# Side-chain replacements in a nanobody against a STAS/SEC14 domain protein

The target is a STAS/SEC14 domain-containing protein from Alteromonadaceae, and the sequence used may be one domain of it.

Target sequence: MQETAHGNFSIEVDGRLLINRYSEGFNIVGINALTSALLDAAKSLDKWVLLQLPEPSAGLTNDAIPVMLHAYNQLQKAGCVAVGLHDNSLFVRAGYTHKGITVTLPFLIDKEESKLRSWLMARLDD

Starting nanobody: QVQLVESGGGLVQTGGSLRLSCAASGRTISDYDMGWFRQAPGKEREFVSSINSIGGNTFYANSVKGRFTISRDNAKNTVYLQMNSLKAEDTAVYYCAAIHGLLFNGTNRRYYDYWGQGTQVTVSS

Structure prediction before any mutation:
Amino acid sequence: MQETAHGNFSIEVDGRLLINRYSEGFNIVGINALTSALLDAAKSLDKWVLLQLPEPSAGLTNDAIPVMLHAYNQLQKAGCVAVGLHDNSLFVRAGYTHKGITVTLPFLIDKEESKLRSWLMARLDD
Amino acid sequence: QVQLVESGGGLVQTGGSLRLSCAASGRTISDYDMGWFRQAPGKEREFVSSINSIGGNTFYANSVKGRFTISRDNAKNTVYLQMNSLKAEDTAVYYCAAIHGLLFNGTNRRYYDYWGQGTQVTVSS
């Protein structure tokens, strides 16, 4: 029996900025579904940035963390040049602070969404 | 909002050591990722080392690994760069940098919001 995707998400495209809102726990299938949706949403863009806005309930299963980190490398190969993550879920932040995990994208986590937006837009000019 | 002042530079012989300090004011650095960059004449400002605000994880350019150590003292609102086994190629102006939040892969100077004025390190043979 194949597991179903867990986790809820939406994607908005605003020029070269993709905005991903998400909630609830993501399993591996859920991360893969989100990754595919992001790649589809950005398919006509040669250079773009990602703003991720988790709700407080958002989280990851332990086995989904490495899949999520690999997903950022896939996004980078598809033209993503930076990620901003709103620090709104202790579960999501804990996954990213895990020692020994490597992400090659520049990646900023902060509580101020307006700061993340301006920081991301500056990356498009790099 | 945050102001950074580097100190501890100077003239030192090859194989010697220096300790750079970056004193912050205006805000506590406990929520800031901090970095050191350097710029030799005719070259671009390059990444040396950084230290995260959370977890205290440290990162180093390959050219300084094993020789340089970054550290922070939040009580003194200060970041340090201990430089050992100095080489002529370490000659540069060293800059302290900061950004609020948690920054991964912060090797590009353009990712940081706040900068010091720099301190000269000269390594003579």
């Amino acid at each position: 029996m194949q597991e179903t995707a867990h986790g809820n998400f939406s994607i908005e495209v605003d020029g070269r900025l993709l905005i991903n809102r998400y909630s609830e726990g993501f399993n591996i299938v859920g991360i893969n579904a989100l990754t595919s949706a992001l790649l589809d949403a950005a398919k006509s863009l040669d250079k773009w940035v990602l703003l991720q806005l988790p709700e407080p309930s958002a989280g990851l299963t332990n086995d989904a963390i490495p899949v999520m980190l690999h997903a950022y490398n896939q996004l980078q190969k598809a033209g993503c040049v930076a990620v901003g993550l709103h620090d709104n879920s202790l579960f999501v932040r804990a996954g990213y602070t895990h020692k020994g995990i490597t992400v090659t994208l520049p990646f900023l986590i902060d509580k101020e969404e307006s700061k993340l937006r301006s920081w991301l837009m500056a990356r498009l000019d790099d | 909002q945050v102001q950074l002042v580097e100190s501890g530079g100077g003239l030192v012989q090859t194989g010697g050591s220096l300790r750079l300090s970056c004193a912050a004011s205006g805000r506590t650095i406990s929520d800031y990722d901090m970095g050191w960059f350097r710029q030799a004449p005719g070259k671009e400002r390059e990444f040396v080392s950084s230290i995260n605000s959370i977890g205290g994880n440290t990162f180093y350019a390959n050219s300084v690994k094993g020789r340089f150590t970054i550290s922070r003292d939040n009580a003194k609102n200060t970041v340090y760069l201990q430089m050992n086994s100095l080489k002529a190629e370490d000659t540069a102006v060293y800059y302290c940098a900061a950004i609020h939040g948690l920054l991964f892969n912060g090797t590009n100077r353009r990712y940081y919001d706040y900068w010091g004025q720099g301190t000269q390190v000269t390594v003579s043979s």

The site comprises a target strand running from Phe107 to Asp110, the loop before it, and a helix bearing Lys115, Trp119 and Arg123. The nanobody meets it through CDR3. Numbering is sequential along each chain and follows no antibody scheme.

All structures and outcomes here come from computer prediction, and none is measured in an experiment. Each variant is made from, and compared with, the template, meaning the leading design at that point.

## 1. Leu102Ser

Leu102Ser, in CDR3, is predicted to destabilize the complex. Leucine both hydrogen-bonds to target Ile109 through the backbone and rests its side chain against it. Serine keeps only the backbone bond, and binder Asn105 shifts its hydrogen bonds along the target's loop. The lost hydrophobic contact is a plausible cause.

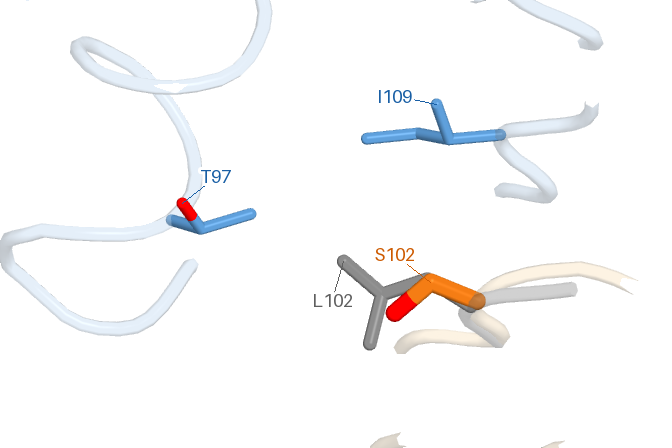
Leu102Ser near target Thr97 and Ile109, with the old side chain gray, the new one orange and target residues blue. Throughout, dashed lines are the polar contacts of just the one model drawn; only those that persist from model to model count as bonds in the text.

## 2. Tyr111Met

With Tyr111Met in CDR3, predicted binding is far weaker. Tyrosine lies against the target's Pro106, Trp119 and Arg123, with a backbone hydrogen bond involving Trp119. The methionine variant cannot be placed reliably, suggesting that a flexible chain is a poor substitute for a flat ring here.

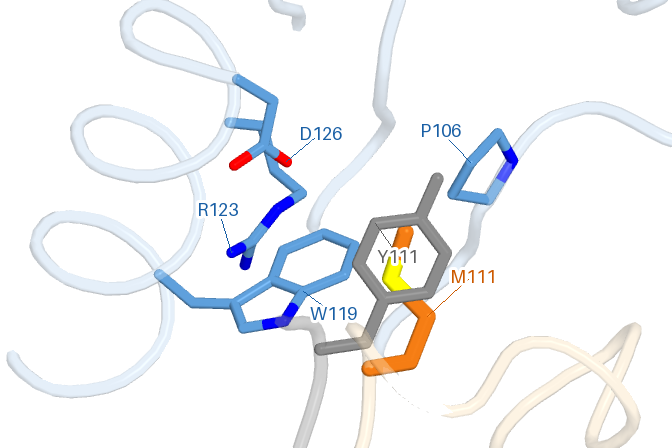
Tyr111Met with target Pro106, Trp119, Arg123 and Asp126.

## 3. Arg110Asn

Arg110Asn, also in CDR3, is predicted to stabilize the complex. The backbone hydrogen bond with target Arg123 remains, and asparagine adds a hydrogen bond to target Asp126. That bond may explain the gain, as may removing a positive charge near Arg123. This variant becomes the template.

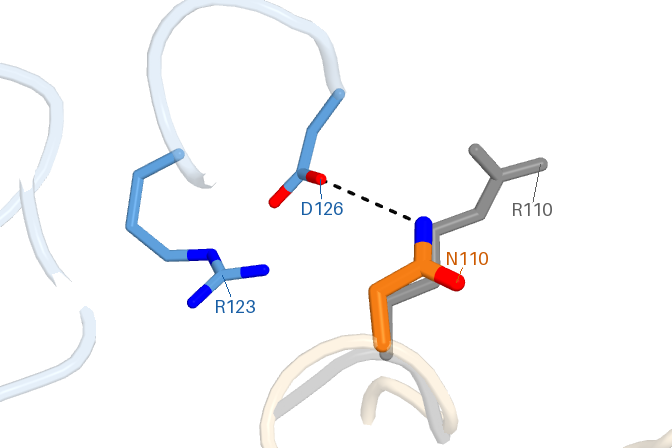
Arg110Asn beside target Arg123 and Asp126.

## 4. Asn110Trp

Asn110Trp scores far below the template. Tryptophan retains the backbone bond with target Arg123 but loses the bond to Asp126, while binder Asn105 lets go of target Leu105. A compact polar group seems to suit this spot better than a bulky ring.

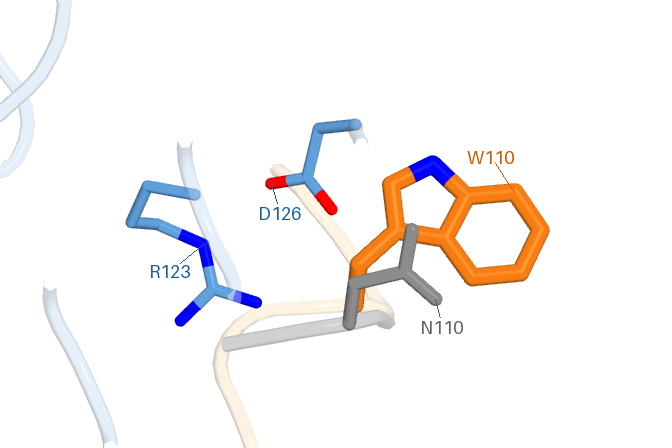
Asn110Trp beside target Arg123 and Asp126.

## 5. Leu102Ser

In the template carrying Asn110, Leu102Ser makes the nanobody much less likely to bind, by the model. Side-chain contact with target Ile109 again disappears, and binder Asn105 loses its hydrogen bonds to the target's Val103 and Leu105. Binder Ile54 now reaches Ile109 and binder Phe104 reaches Val103, but these contacts apparently do not compensate.

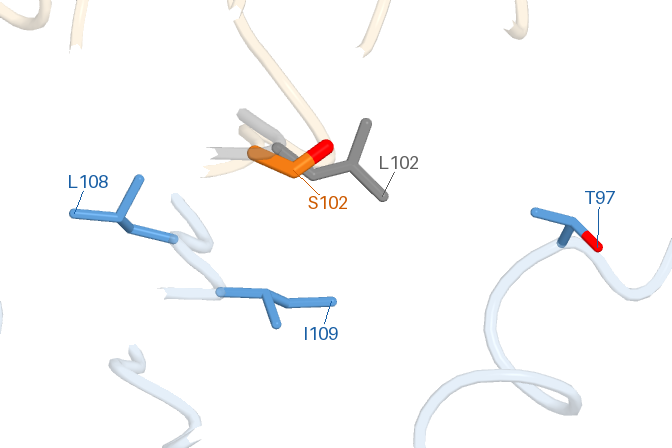
Leu102Ser with target Thr97, Leu108 and Ile109.

## 6. Leu102Asn

Predicted binding is far weaker with Leu102Asn, and no dependable binding arrangement emerges. Asparagine is close to leucine in size but polar. Together with serine, it suggests that target Ile109 needs a hydrophobic surface opposite it.

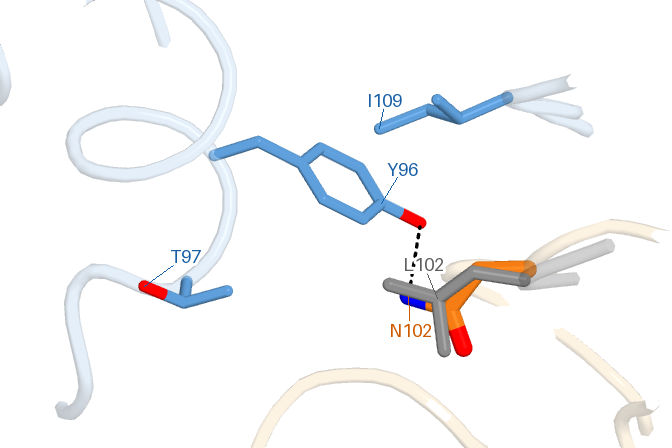
Leu102Asn near target Tyr96, Thr97 and Ile109.

## 7. Phe104Pro

Phe104Pro, in CDR3, is predicted to destabilize the complex greatly. Phenylalanine touches target Phe107 and pairs with it backbone to backbone, whereas the variant's position is uncertain. Proline lacks an amide hydrogen and restricts the chain's shape, so it probably disrupts this pairing.

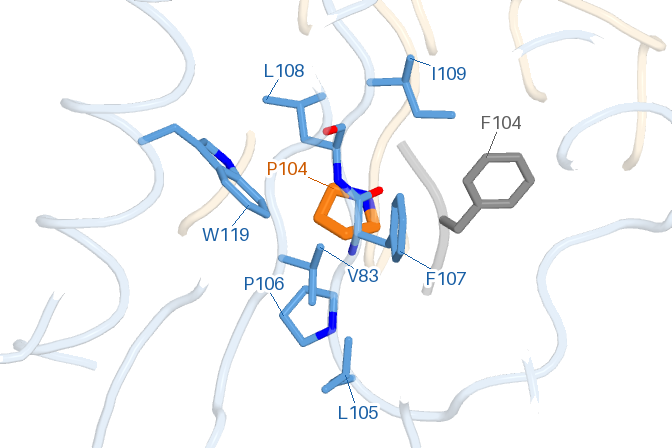
Phe104Pro laid onto the template's pose, near target Leu105, Pro106 and Phe107.

## 8. Asp113Asn

Asp113Asn scores far below the template. This CDR3 aspartate forms a salt bridge with target Lys115, and the variant yields no trustworthy complex. Since asparagine keeps the shape but removes the charge, the charge appears to be what matters.

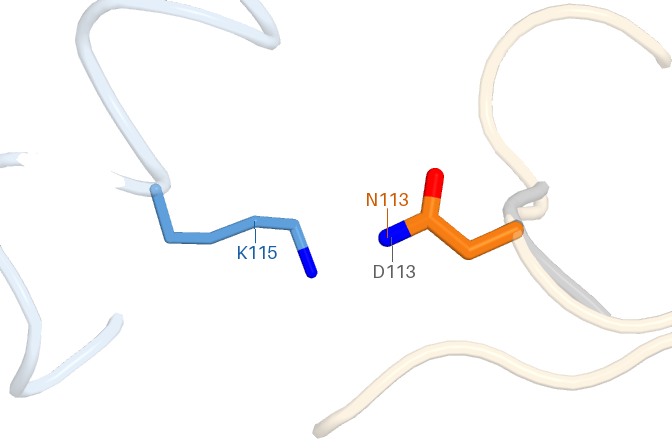
Asp113Asn laid onto the template's pose, beside target Lys115.

## 9. Gly101Val

By the model, Gly101Val leaves the nanobody much less likely to bind. This CDR3 glycine only grazes the target's Ile109 and Asp110, yet with valine the nanobody cannot be placed reliably. There may be no room for a side chain, or the loop may need backbone angles that favor glycine.

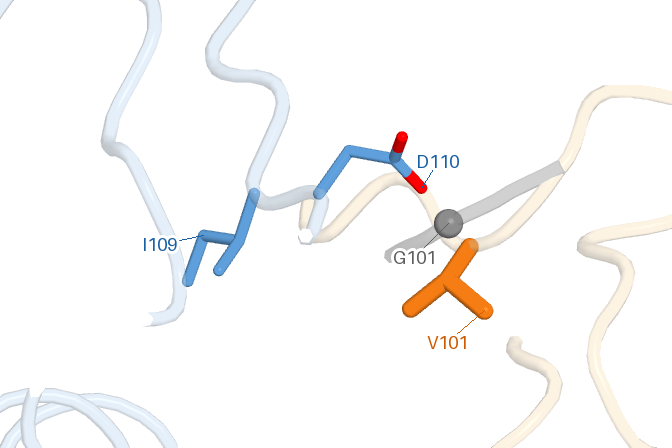
Gly101Val laid onto the template's pose, beside target Ile109 and Asp110.

## 10. Leu103Trp

Leu103Trp, in CDR3, makes predicted binding far weaker. Leucine nestles against the target's Leu108 and Trp119, between strand and helix. Tryptophan is also hydrophobic but leaves the binding mode unresolved, probably because it is too large for that space.

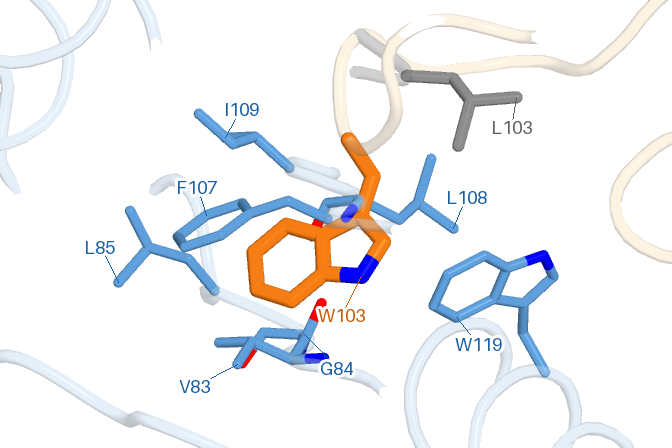
Leu103Trp laid onto the template's pose, among target Leu85, Phe107, Leu108 and Trp119.

## 11. Gly101Phe

Gly101Phe is predicted to destabilize the complex severely. Glycine's light contact with the target's Ile109 and Asp110 gives way to an uncertain arrangement. As with valine, crowding or backbone strain is a likely reason.

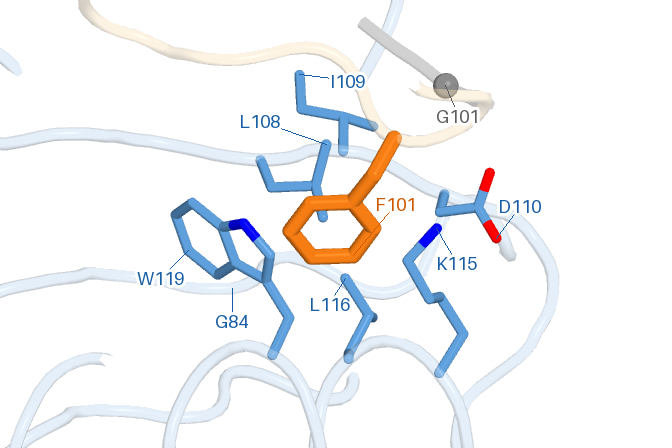
Gly101Phe laid onto the template's pose, near target Leu108, Ile109, Asp110 and Lys115.

## 12. Asp33Ser

Asp33Ser, in CDR1, scores above the template and takes its place. Neither residue makes a lasting contact with the target. Elsewhere, binder Ile54 in CDR2 gains contact with target Thr97, while binder Ile99 loses contact with target Leu108. The contacts do not clearly explain the gain, which may be indirect.

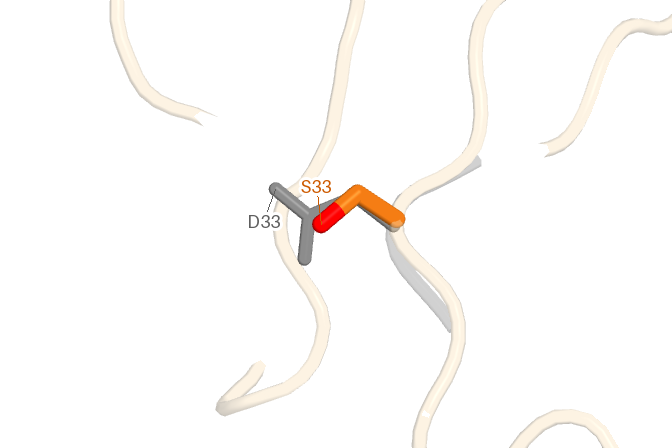
Asp33Ser, with no target residue close enough to be drawn.

## 13. Leu102Tyr

Leu102Tyr leaves predicted binding about the same, so leucine stays. Tyrosine preserves both the backbone bond and the side-chain contact with target Ile109, and also reaches target Arg93. Binder Ile99 regains target Leu108, but binder Leu103 loses it, and binder Ile54 leaves target Thr97. Unlike serine and asparagine, the ring seems to offer enough nonpolar surface.

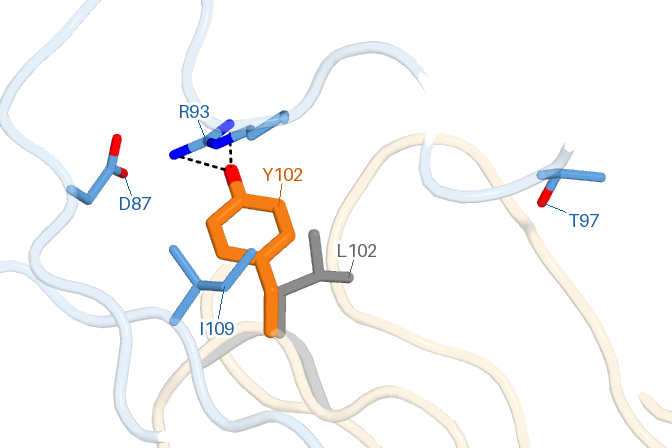
Leu102Tyr with target Asp87, Arg93, Thr97 and Ile109.

## 14. Gly101Val

Made in the template carrying Ser33, Gly101Val scores far below it. Glycine here forms a backbone hydrogen bond with target Asp110, while valine again gives no credible placement. This supports the idea that the backbone must approach closely.

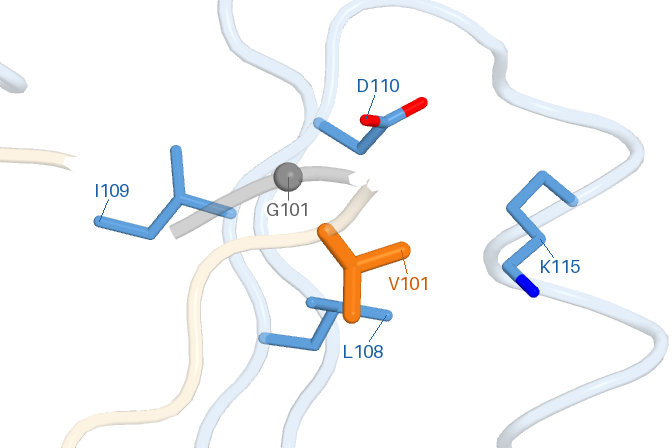
Gly101Val laid onto the template's pose, near target Leu108, Ile109, Asp110 and Lys115.

## 15. Tyr111Phe

Tyr111Phe is less likely to bind, by the model. Phenylalanine keeps the contacts with the target's Pro106, Trp119 and Arg123, including the backbone hydrogen bond, so these do not explain the drop. Given methionine's larger loss, the ring seems important, with the hydroxyl adding something further.

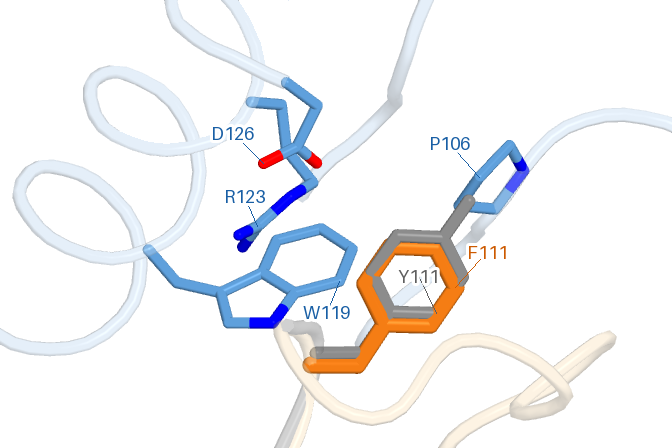
Tyr111Phe with target Pro106, Trp119, Arg123 and Asp126.

## 16. Phe104Leu

Phe104Leu scores about level with the template, which is retained. Backbone pairing with target Phe107 survives, and the side chain trades contact with target Ile101 for Val103 and Phe107. Binder Asn105 loses target Leu105 and hydrogen-bonds to Thr104, while binder Ile99 regains target Leu108. Compared with proline, this suggests that backbone pairing matters more than an aromatic ring.

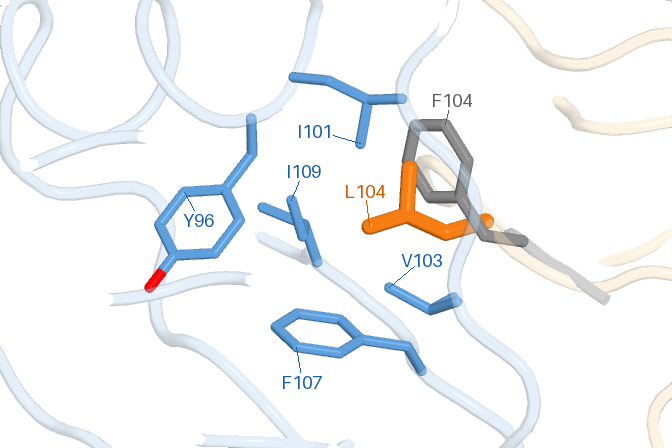
Phe104Leu with target Tyr96, Ile101, Val103 and Phe107.

## What this target wants from a binder

The best design carries Asp33Ser + Arg110Asn. It scores far above the starting nanobody, and its interface is predicted with confidence.

Final nanobody: QVQLVESGGGLVQTGGSLRLSCAASGRTISDYSMGWFRQAPGKEREFVSSINSIGGNTFYANSVKGRFTISRDNAKNTVYLQMNSLKAEDTAVYYCAAIHGLLFNGTNRNYYDYWGQGTQVTVSS

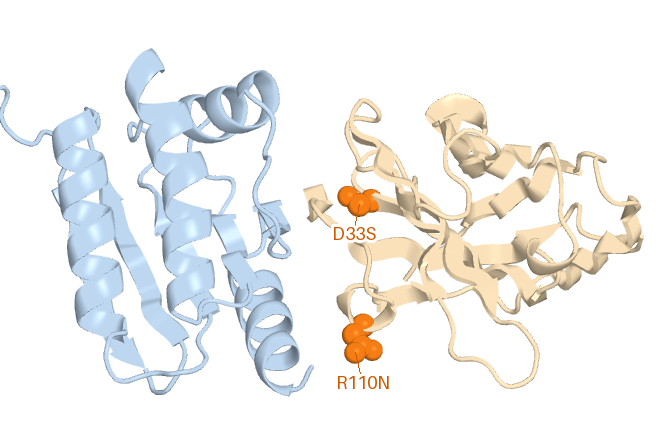
The final complex, with the target pale blue, the binder pale orange and the side chains changed from the start as orange spheres.

The predictions favor a CDR3 that pairs its backbone with the target's strand at Phe107 and Ile109. In the binder, this means glycine at 101, leucine or tyrosine at 102 to cover target Ile109, leucine at 103, and phenylalanine or leucine at 104. Binder His100 and Asn105 add hydrogen bonds at either end, though neither is varied here.

Around the target's helix, the model prefers binder Asn110 reaching target Asp126, Tyr111 lying against target Pro106, Trp119 and Arg123, and a negatively charged Asp113 facing target Lys115. Away from direct contact, it prefers serine to aspartate at binder position 33.

The binder changes to avoid, by these predictions, are added bulk at 101, small polar residues at 102, tryptophan at 103 or 110, proline at 104, methionine or phenylalanine at 111, and loss of the charge at 113.